# Nanobody mutations against a bacterial ABM domain-containing protein

The target is an ABM domain-containing protein from bacteria.

Target sequence: MFLVIWKFEINEKLQKEFEELYGQNGKWVKLFKNDNSYIKTELIKDISQPNIYVTIDHWKSKSIYEKFLKESKVQFEIIDQEGEGLTKSEIKIGWFETLENI

Starting nanobody, numbered sequentially rather than by an antibody scheme: QVQLVESGGGLVQPGGSLRLSCAASGFTFSNRDMGWFRQDPGKEREFVAALEASNGNTAYADSVKGRFTISRDNAKNTLYLQMNNPKPEDTAVYYCARLFAFATGWEEEFFDYWGQGTQVTVSS

Predicted starting complex, target first:
Amino acid sequence: MFLVIWKFEINEKLQKEFEELYGQNGKWVKLFKNDNSYIKTELIKDISQPNIYVTIDHWKSKSIYEKFLKESKVQFEIIDQEGEGLTKSEIKIGWFETLENI
Amino acid sequence: QVQLVESGGGLVQPGGSLRLSCAASGFTFSNRDMGWFRQDPGKEREFVAALEASNGNTAYADSVKGRFTISRDNAKNTLYLQMNNPKPEDTAVYYCARLFAFATGWEEEFFDYWGQGTQVTVSS
């Protein structure tokens, strides 16, 4: 399984808008669901830092994610632009593979 | 406007050293993964080195590993390539490039902005 992990510091007044865009009914998840290899997105909030969010995007493989990214680059850019004002910072923590049987 | 401006190229002797700089503007430099590519006339552009913004992890082409070091100074919005022990085959135009935010690898097609390049010539 392939994971992409992002960390966000949001504009505190725009918490609802951020959660709507990045949540299960938001445009990011709707875009990702166009590919059968998308598994899920977890949107989680730091308990100690209420303006800090993390997303964990689950895909079947890195190569499938990269193919989807190439095919959907414009849509990624459009949604990224819609969210630009909602956050003070966006940091890609990284991309990861799960370790099978460990 | 996103701009990447390379500098520090020139003539260097084998076994010497050279440091390339890439001044970045028009975006939050500290948040973006960056890389160096190089190209000889008539050849395809080849990957040299990359640096992840969030964790400082680096990647290098096998041909430069152990000799070149990529680094950044976020306070100066500048990416560096330290070229130690250069060889004649390192002669090329060197390009600074910014990775598309959602990319997960160092494929050339995933870099969205490129500098003009700076010539490095290693005397034979």

All structures and changes in binding described here are computed predictions, not measurements.

## Ala101→Lys

With Ala101→Lys in the binder's CDR3, predicted binding is stronger than for the starting design. Alanine offers only a backbone hydrogen bond to target Lys92. Lysine keeps that bond, lies against target Trp6 and Asp80, and forms salt bridges with Asp80 and Glu90. Its long chain probably suits the site by carrying a positive charge past the aromatic ring to acids that alanine cannot reach. This variant becomes the running best.

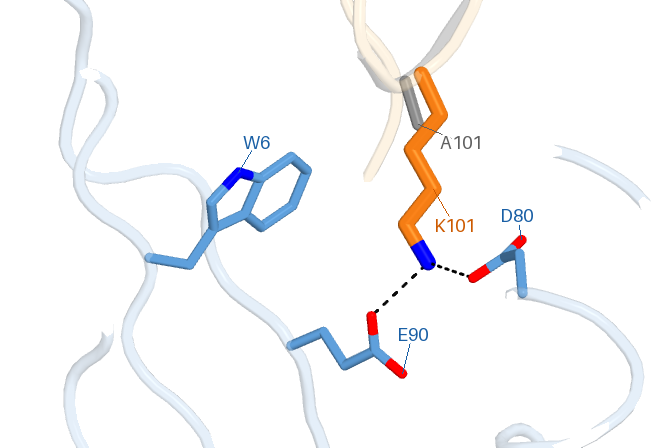
Ala101→Lys, with the old side chain in gray, the new one in orange, and target Trp6, Asp80 and Glu90 in blue. Dashes in these pictures mark polar contacts in a single prediction; the discussion ignores those that don't recur across predictions.

## Lys101→His

Lys101→His makes predicted binding much weaker. Histidine still touches target Trp6 and hydrogen bonds to Glu90, but the salt bridges disappear, as does the backbone bond to target Lys92. Binder Thr104 also loses its backbone bond to target Trp95. A shorter, mostly neutral side chain seems a poor partner for these acids, and Lys101 stays.

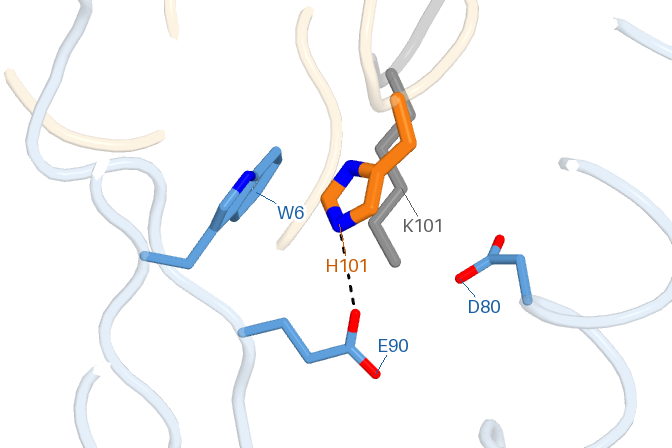
Lys101→His beside target Trp6, Asp80 and Glu90.

## Phe100→Met

Predicted binding is stronger with Phe100→Met in CDR3. Both side chains rest against target Leu69 and Lys73, but methionine meets Phe76 where phenylalanine meets Glu77.

The binder also shifts on the target. In CDR1, Thr28 gains hydrogen bonds to target Glu84, and Asn31 reaches target Ser89. In exchange, binder Lys101 and Ala103 give up their backbone bonds to target Lys92, and binder Phe102 leaves target Asp80. Flexible methionine may let the binder settle better, so the benefit need not be local. Met100 joins Lys101 in the running best.

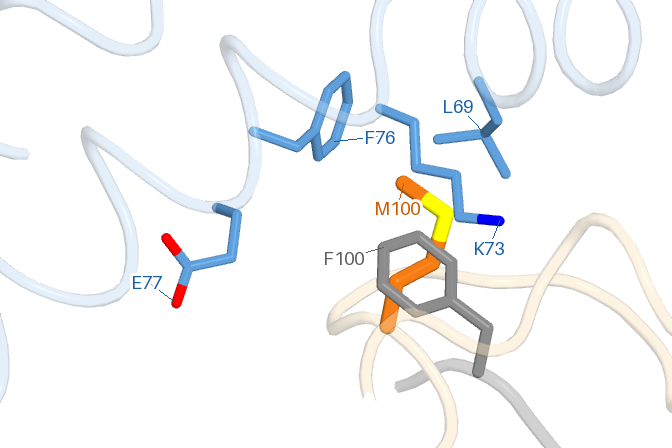
Phe100→Met with target Leu69, Lys73, Phe76 and Glu77.

## Phe102→Ile

The CDR3 mutation Phe102→Ile leaves predicted binding much weaker. Phenylalanine sits among target Trp6, Trp28 and Phe76, its backbone hydrogen bonded to Tyr65. Isoleucine retains most of this and adds packing against target Tyr65 and Leu69, but no longer reaches Trp28.

Elsewhere, the salt bridges from binder Glu52 to target Lys92 and from binder Arg98 to target Asp80 are lost. This aromatic pocket appears to need the reach and flat shape of a ring, beyond hydrophobicity alone. Phe102 is retained.

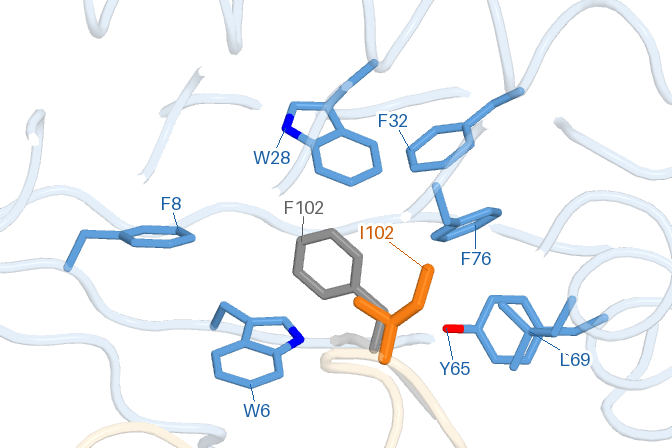
Phe102→Ile among target Trp6, Phe8, Trp28, Phe32, Tyr65, Leu69 and Phe76.

## Phe102→Arg

Phe102→Arg weakens predicted binding. Arginine keeps contact with target Trp6 and Phe76, adds Val4 and forms a salt bridge with Asp57, but loses Trp28. Binder Arg32 and Arg98 also lose their salt bridges to target Asp80. The new ion pair probably repays only part of the cost of placing a charge in an aromatic pocket. The running best is unchanged.

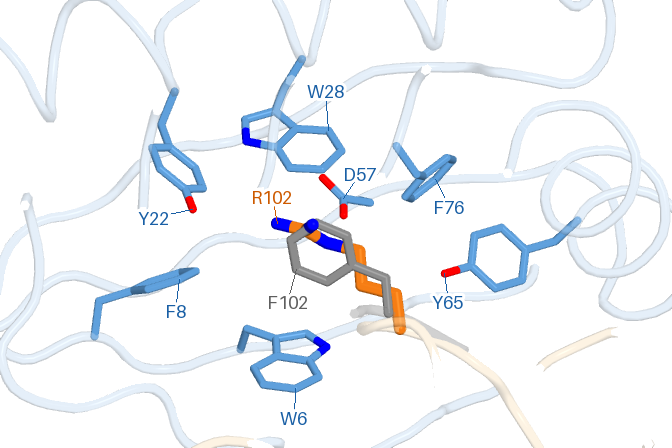
Phe102→Arg with target Trp6, Phe8, Tyr22, Trp28, Asp57, Tyr65 and Phe76.

## Asp112→Ser

Near the end of CDR3, Asp112→Ser gives stronger predicted binding. Aspartate holds a negative charge close to target Asp80, whereas neutral serine nestles against target Glu77 and hydrogen bonds to it. Binder Phe102 also gains contact with target Phe8. The likely benefit is the exchange of repulsion for a hydrogen bond on the acidic face of this target helix. Ser112 is carried forward with Met100 and Lys101.

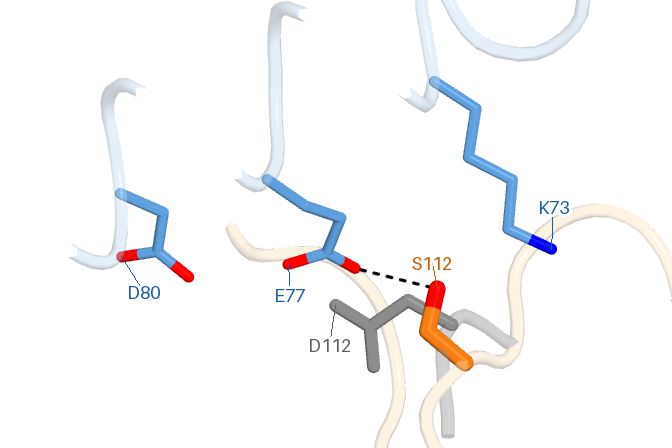
Asp112→Ser next to target Lys73, Glu77 and Asp80.

## Gly26→Asn

Predicted binding is about the same with Gly26→Asn in CDR1. Glycine only grazes target Gln81 and Glu84, and asparagine just brushes Gln81. The position seems too peripheral for the added amide to matter, and the mutation is not kept.

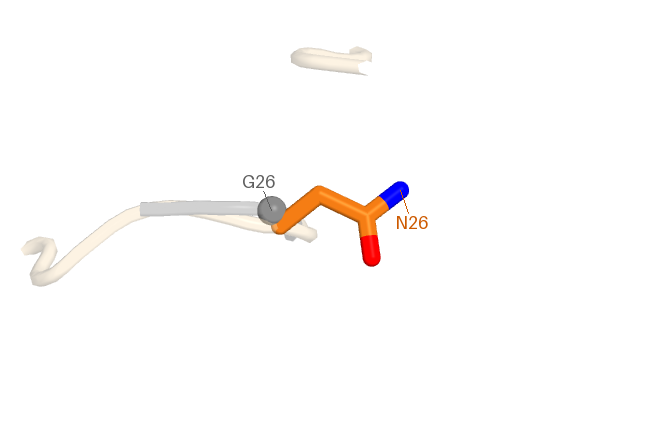
Gly26→Asn, with no target residue near enough to be drawn.

## Ser112→Trp

For Ser112→Trp, predicted binding is weaker. Tryptophan spreads over target Lys73, Val74 and Glu77 but gives up serine's hydrogen bond to Glu77. Neighboring binder Phe111 loses its backbone bond to target Lys73. The bulky ring may displace this stretch of the loop, at a cost that outweighs both the wider contact and the relief of a like-charge pairing between binder Glu107 and target Glu66. Ser112 stays.

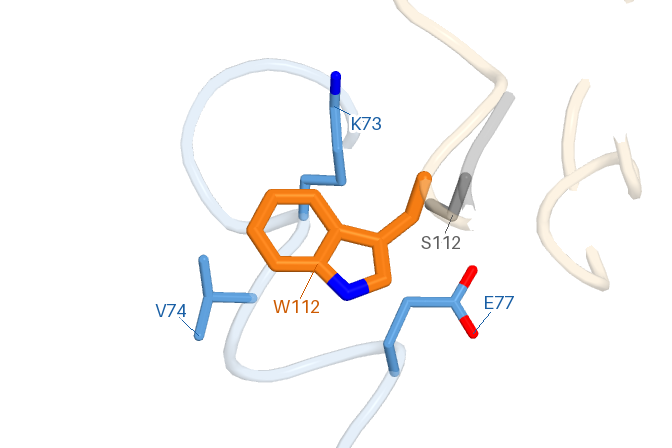
Ser112→Trp against target Lys73, Val74 and Glu77.

## Arg98→Glu

Arg98→Glu, at the start of CDR3, makes predicted binding much weaker. Arginine forms salt bridges with target Glu77 and Asp80, while glutamate finds no lasting contact. Reversing the charge removes the attraction and probably adds repulsion from the acidic helix. The running best keeps Arg98.

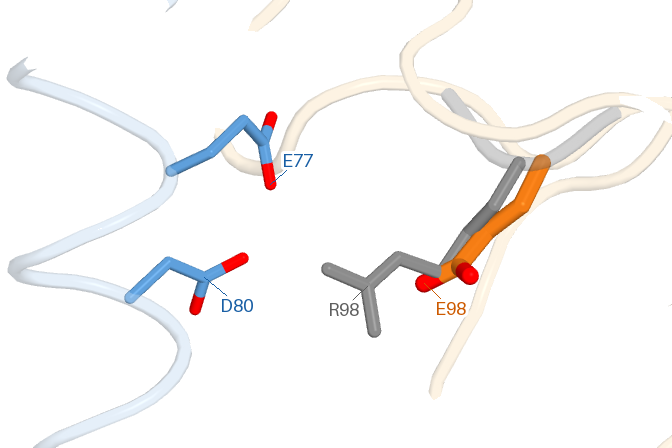
Arg98→Glu with target Glu77 and Asp80.

## Phe102→Tyr

Phe102→Tyr leaves predicted binding essentially unchanged. Tyrosine holds on to target Trp6, Trp28 and Phe76 and to the backbone bond with Tyr65, trading Val4 and Phe8 for Phe32. Unlike isoleucine and arginine, it preserves both the ring and the Trp28 contact, which supports the idea that the pocket prefers an aromatic residue. The hydroxyl brings no evident benefit, so Phe102 remains.

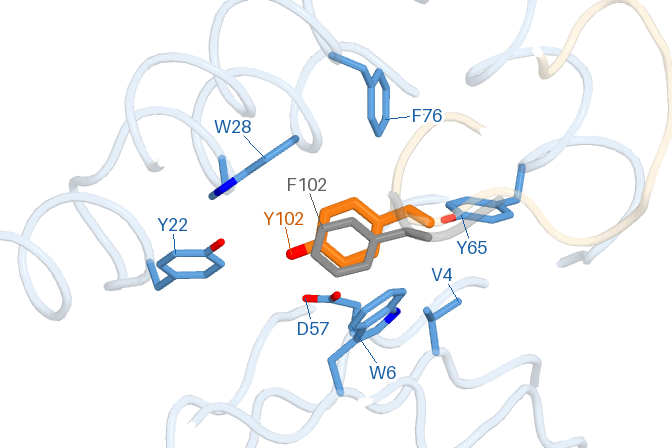
Phe102→Tyr among target Val4, Trp6, Tyr22, Trp28, Asp57, Tyr65 and Phe76.

## Ser54→Pro

In CDR2, Ser54→Pro has little effect on predicted binding. Either residue leans on target Ile91. Binder Asn31 loses its hydrogen bond to the backbone of target Glu90, apparently at little net cost. The serine hydroxyl seems dispensable, but proline offers no advantage and is not adopted.

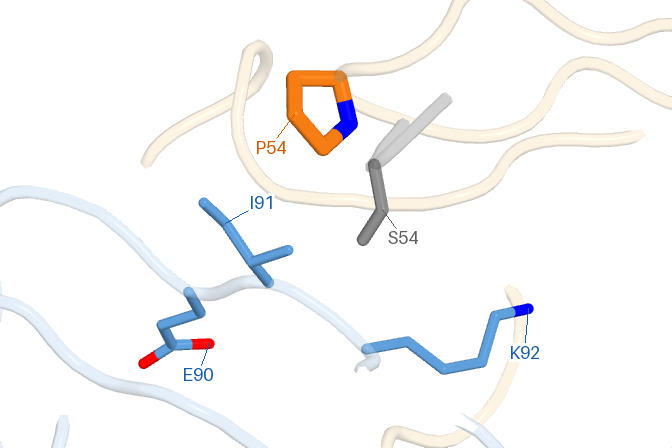
Ser54→Pro beside target Glu90, Ile91 and Lys92.

## Glu108→Gln

Predicted binding holds steady with Glu108→Gln in CDR3. Both side chains make only glancing contact with target Lys73, which suggests that the negative charge here contributes little. Glu108 is left in place.

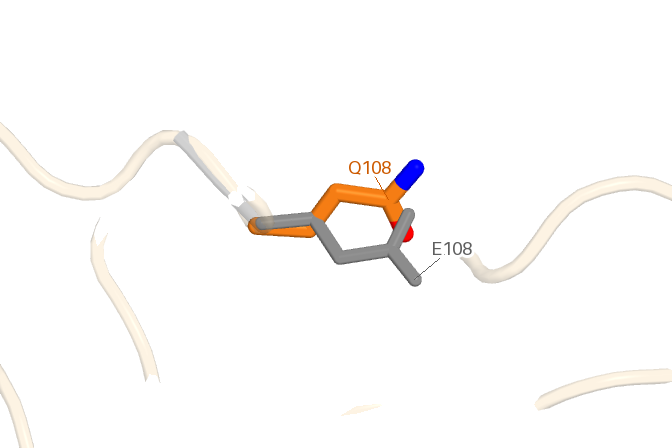
Glu108→Gln, with no target residue close enough to show.

## Arg98→Gln

With Arg98→Gln, predicted binding is weaker. The salt bridges to target Glu77 and Asp80 give way to a faint contact with Glu77, and new packing between binder Glu52 and target Lys92 does not compensate. Neutral glutamine costs less than glutamate, as would be expected if this site rewards positive charge and repels negative charge. Arg98 stays.

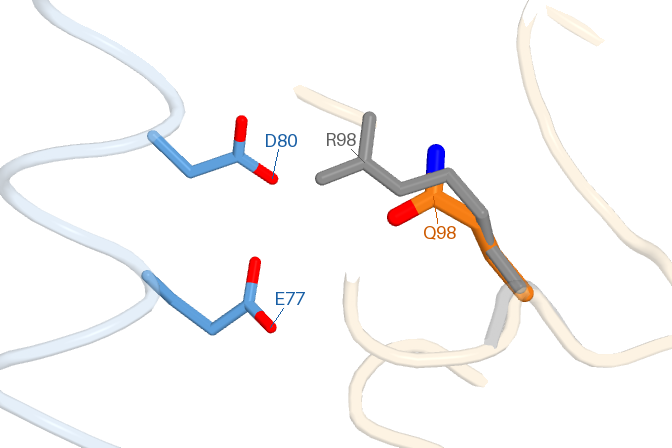
Arg98→Gln near target Glu77 and Asp80.

## Thr104→Ile

The CDR3 variant Thr104→Ile shows about the same predicted binding as the running best. Both residues fit against target Phe2, Tyr65, Glu66 and Trp95. Isoleucine adds target Lys62 but cannot make threonine's hydrogen bond to Glu66. Nearby, binder Phe102 gains target Phe32, while binder Lys101 loses target Trp6. The gains and losses seem to cancel, and Thr104 is retained.

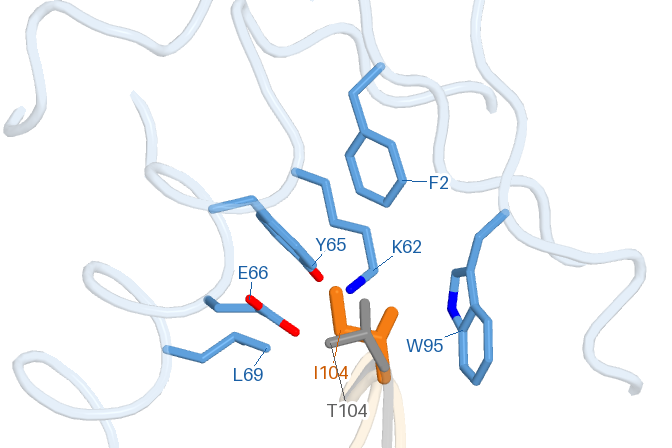
Thr104→Ile with target Phe2, Lys62, Tyr65, Glu66, Leu69 and Trp95.

## Lys101→Trp

Predicted binding becomes much weaker with Lys101→Trp. Tryptophan makes broad contact with target Trp6, Phe8, Tyr22, Trp28 and Phe76, and hydrogen bonds to Glu90. However, lysine's salt bridges to target Asp80 and Glu90 vanish, along with its hydrogen bond to Tyr22. Binder Asn31 also loses its hold on target Ser89 and Glu90. As with histidine, a ring apparently cannot replace the positive charge, even with so much aromatic surface available. Lys101 remains.

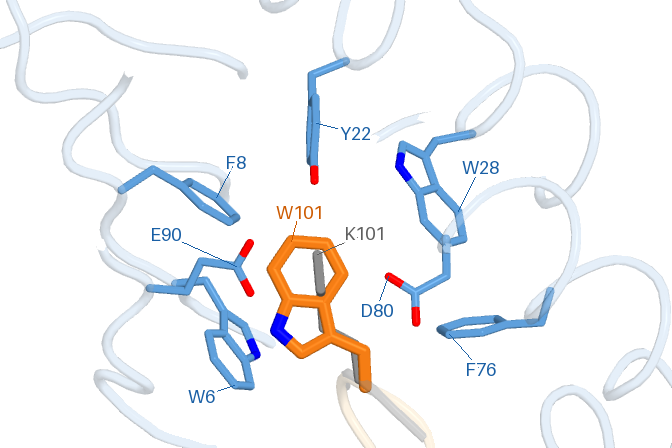
Lys101→Trp among target Trp6, Phe8, Tyr22, Trp28, Phe76, Asp80 and Glu90.

## Arg98→Val

Arg98→Val gives much weaker predicted binding. Short, nonpolar valine loses the salt bridges to target Glu77 and Asp80 and makes no persistent contact in their place. Like the other replacements here, it relieves the like-charge pairing of binder Glu107 with target Glu66, evidently too little to offset the loss. The contacts do not fully explain why valine fares worse than glutamine. Arg98 is kept.

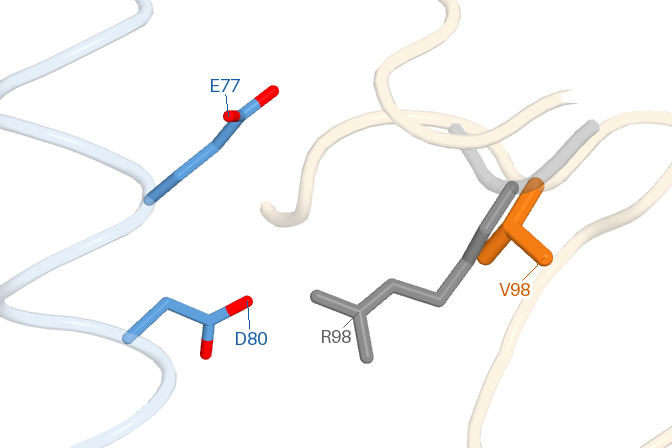
Arg98→Val with target Glu77 and Asp80.

## Ser54→Asn

Ser54→Asn makes no appreciable difference to predicted binding. Asparagine touches target Ile91 just as serine does and adds no hydrogen bond. Together with the proline result, this suggests a tolerant position. The running best keeps Ser54.

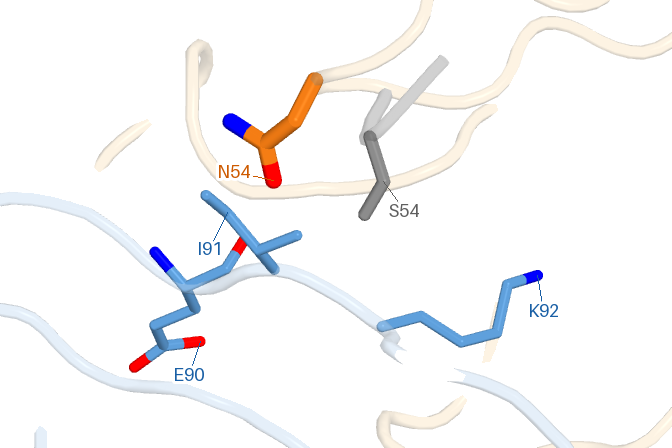
Ser54→Asn beside target Glu90, Ile91 and Lys92.

## Phe100→Met, Ala101→Lys and Asp112→Ser together

The best design overall combines these three CDR3 mutations. Its predicted binding is much stronger than that of the starting nanobody, and its interface is modelled with confidence.

Final sequence: QVQLVESGGGLVQPGGSLRLSCAASGFTFSNRDMGWFRQDPGKEREFVAALEASNGNTAYADSVKGRFTISRDNAKNTLYLQMNNPKPEDTAVYYCARLMKFATGWEEEFFSYWGQGTQVTVSS

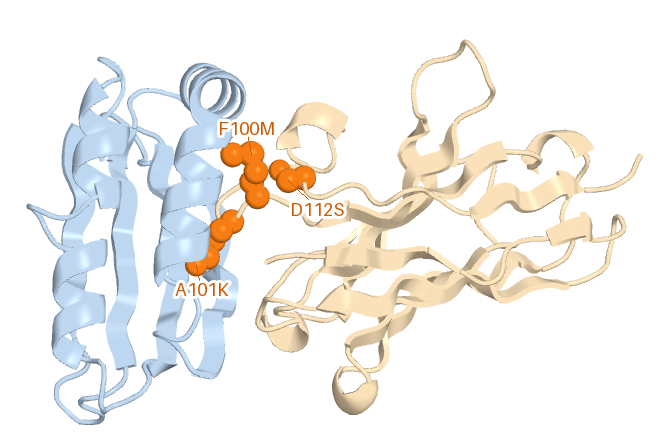
The final complex, with the target in pale blue, the binder in pale orange and the side chains that differ from the start as orange spheres.

## What this target wants from a binder

The predictions favor a CDR3 that brings positive charge to the target's acids and a ring to its aromatic pocket. Binder Arg98 pairs with target Glu77 and Asp80, and binder Lys101 with target Asp80 and Glu90; both positions do best with a long, basic side chain. Binder position 102 calls for phenylalanine or tyrosine among target Trp6, Trp28 and Phe76. Around this core, flexible methionine is favored over phenylalanine at 100, and small, neutral serine at 112.

Other modelled contacts support the core. Binder Arg32 pairs with target Asp80, binder Asp33 and Glu52 pair with target Lys92, and binder Phe110 rests on the helix around target Leu69, although no variant tests these directly. Binder positions 26, 54, 104 and 108 accept the mutations tried without gaining from them.

The predictions argue against removing the binder's positive charge at 98 or 101, placing an acid at 98 or 112, giving up the ring at 102, or crowding 112 with a bulky side chain. Touching more of the target is not enough: tryptophan at either 101 or 112 widens the contact, yet gives up specific polar interactions and weakens predicted binding.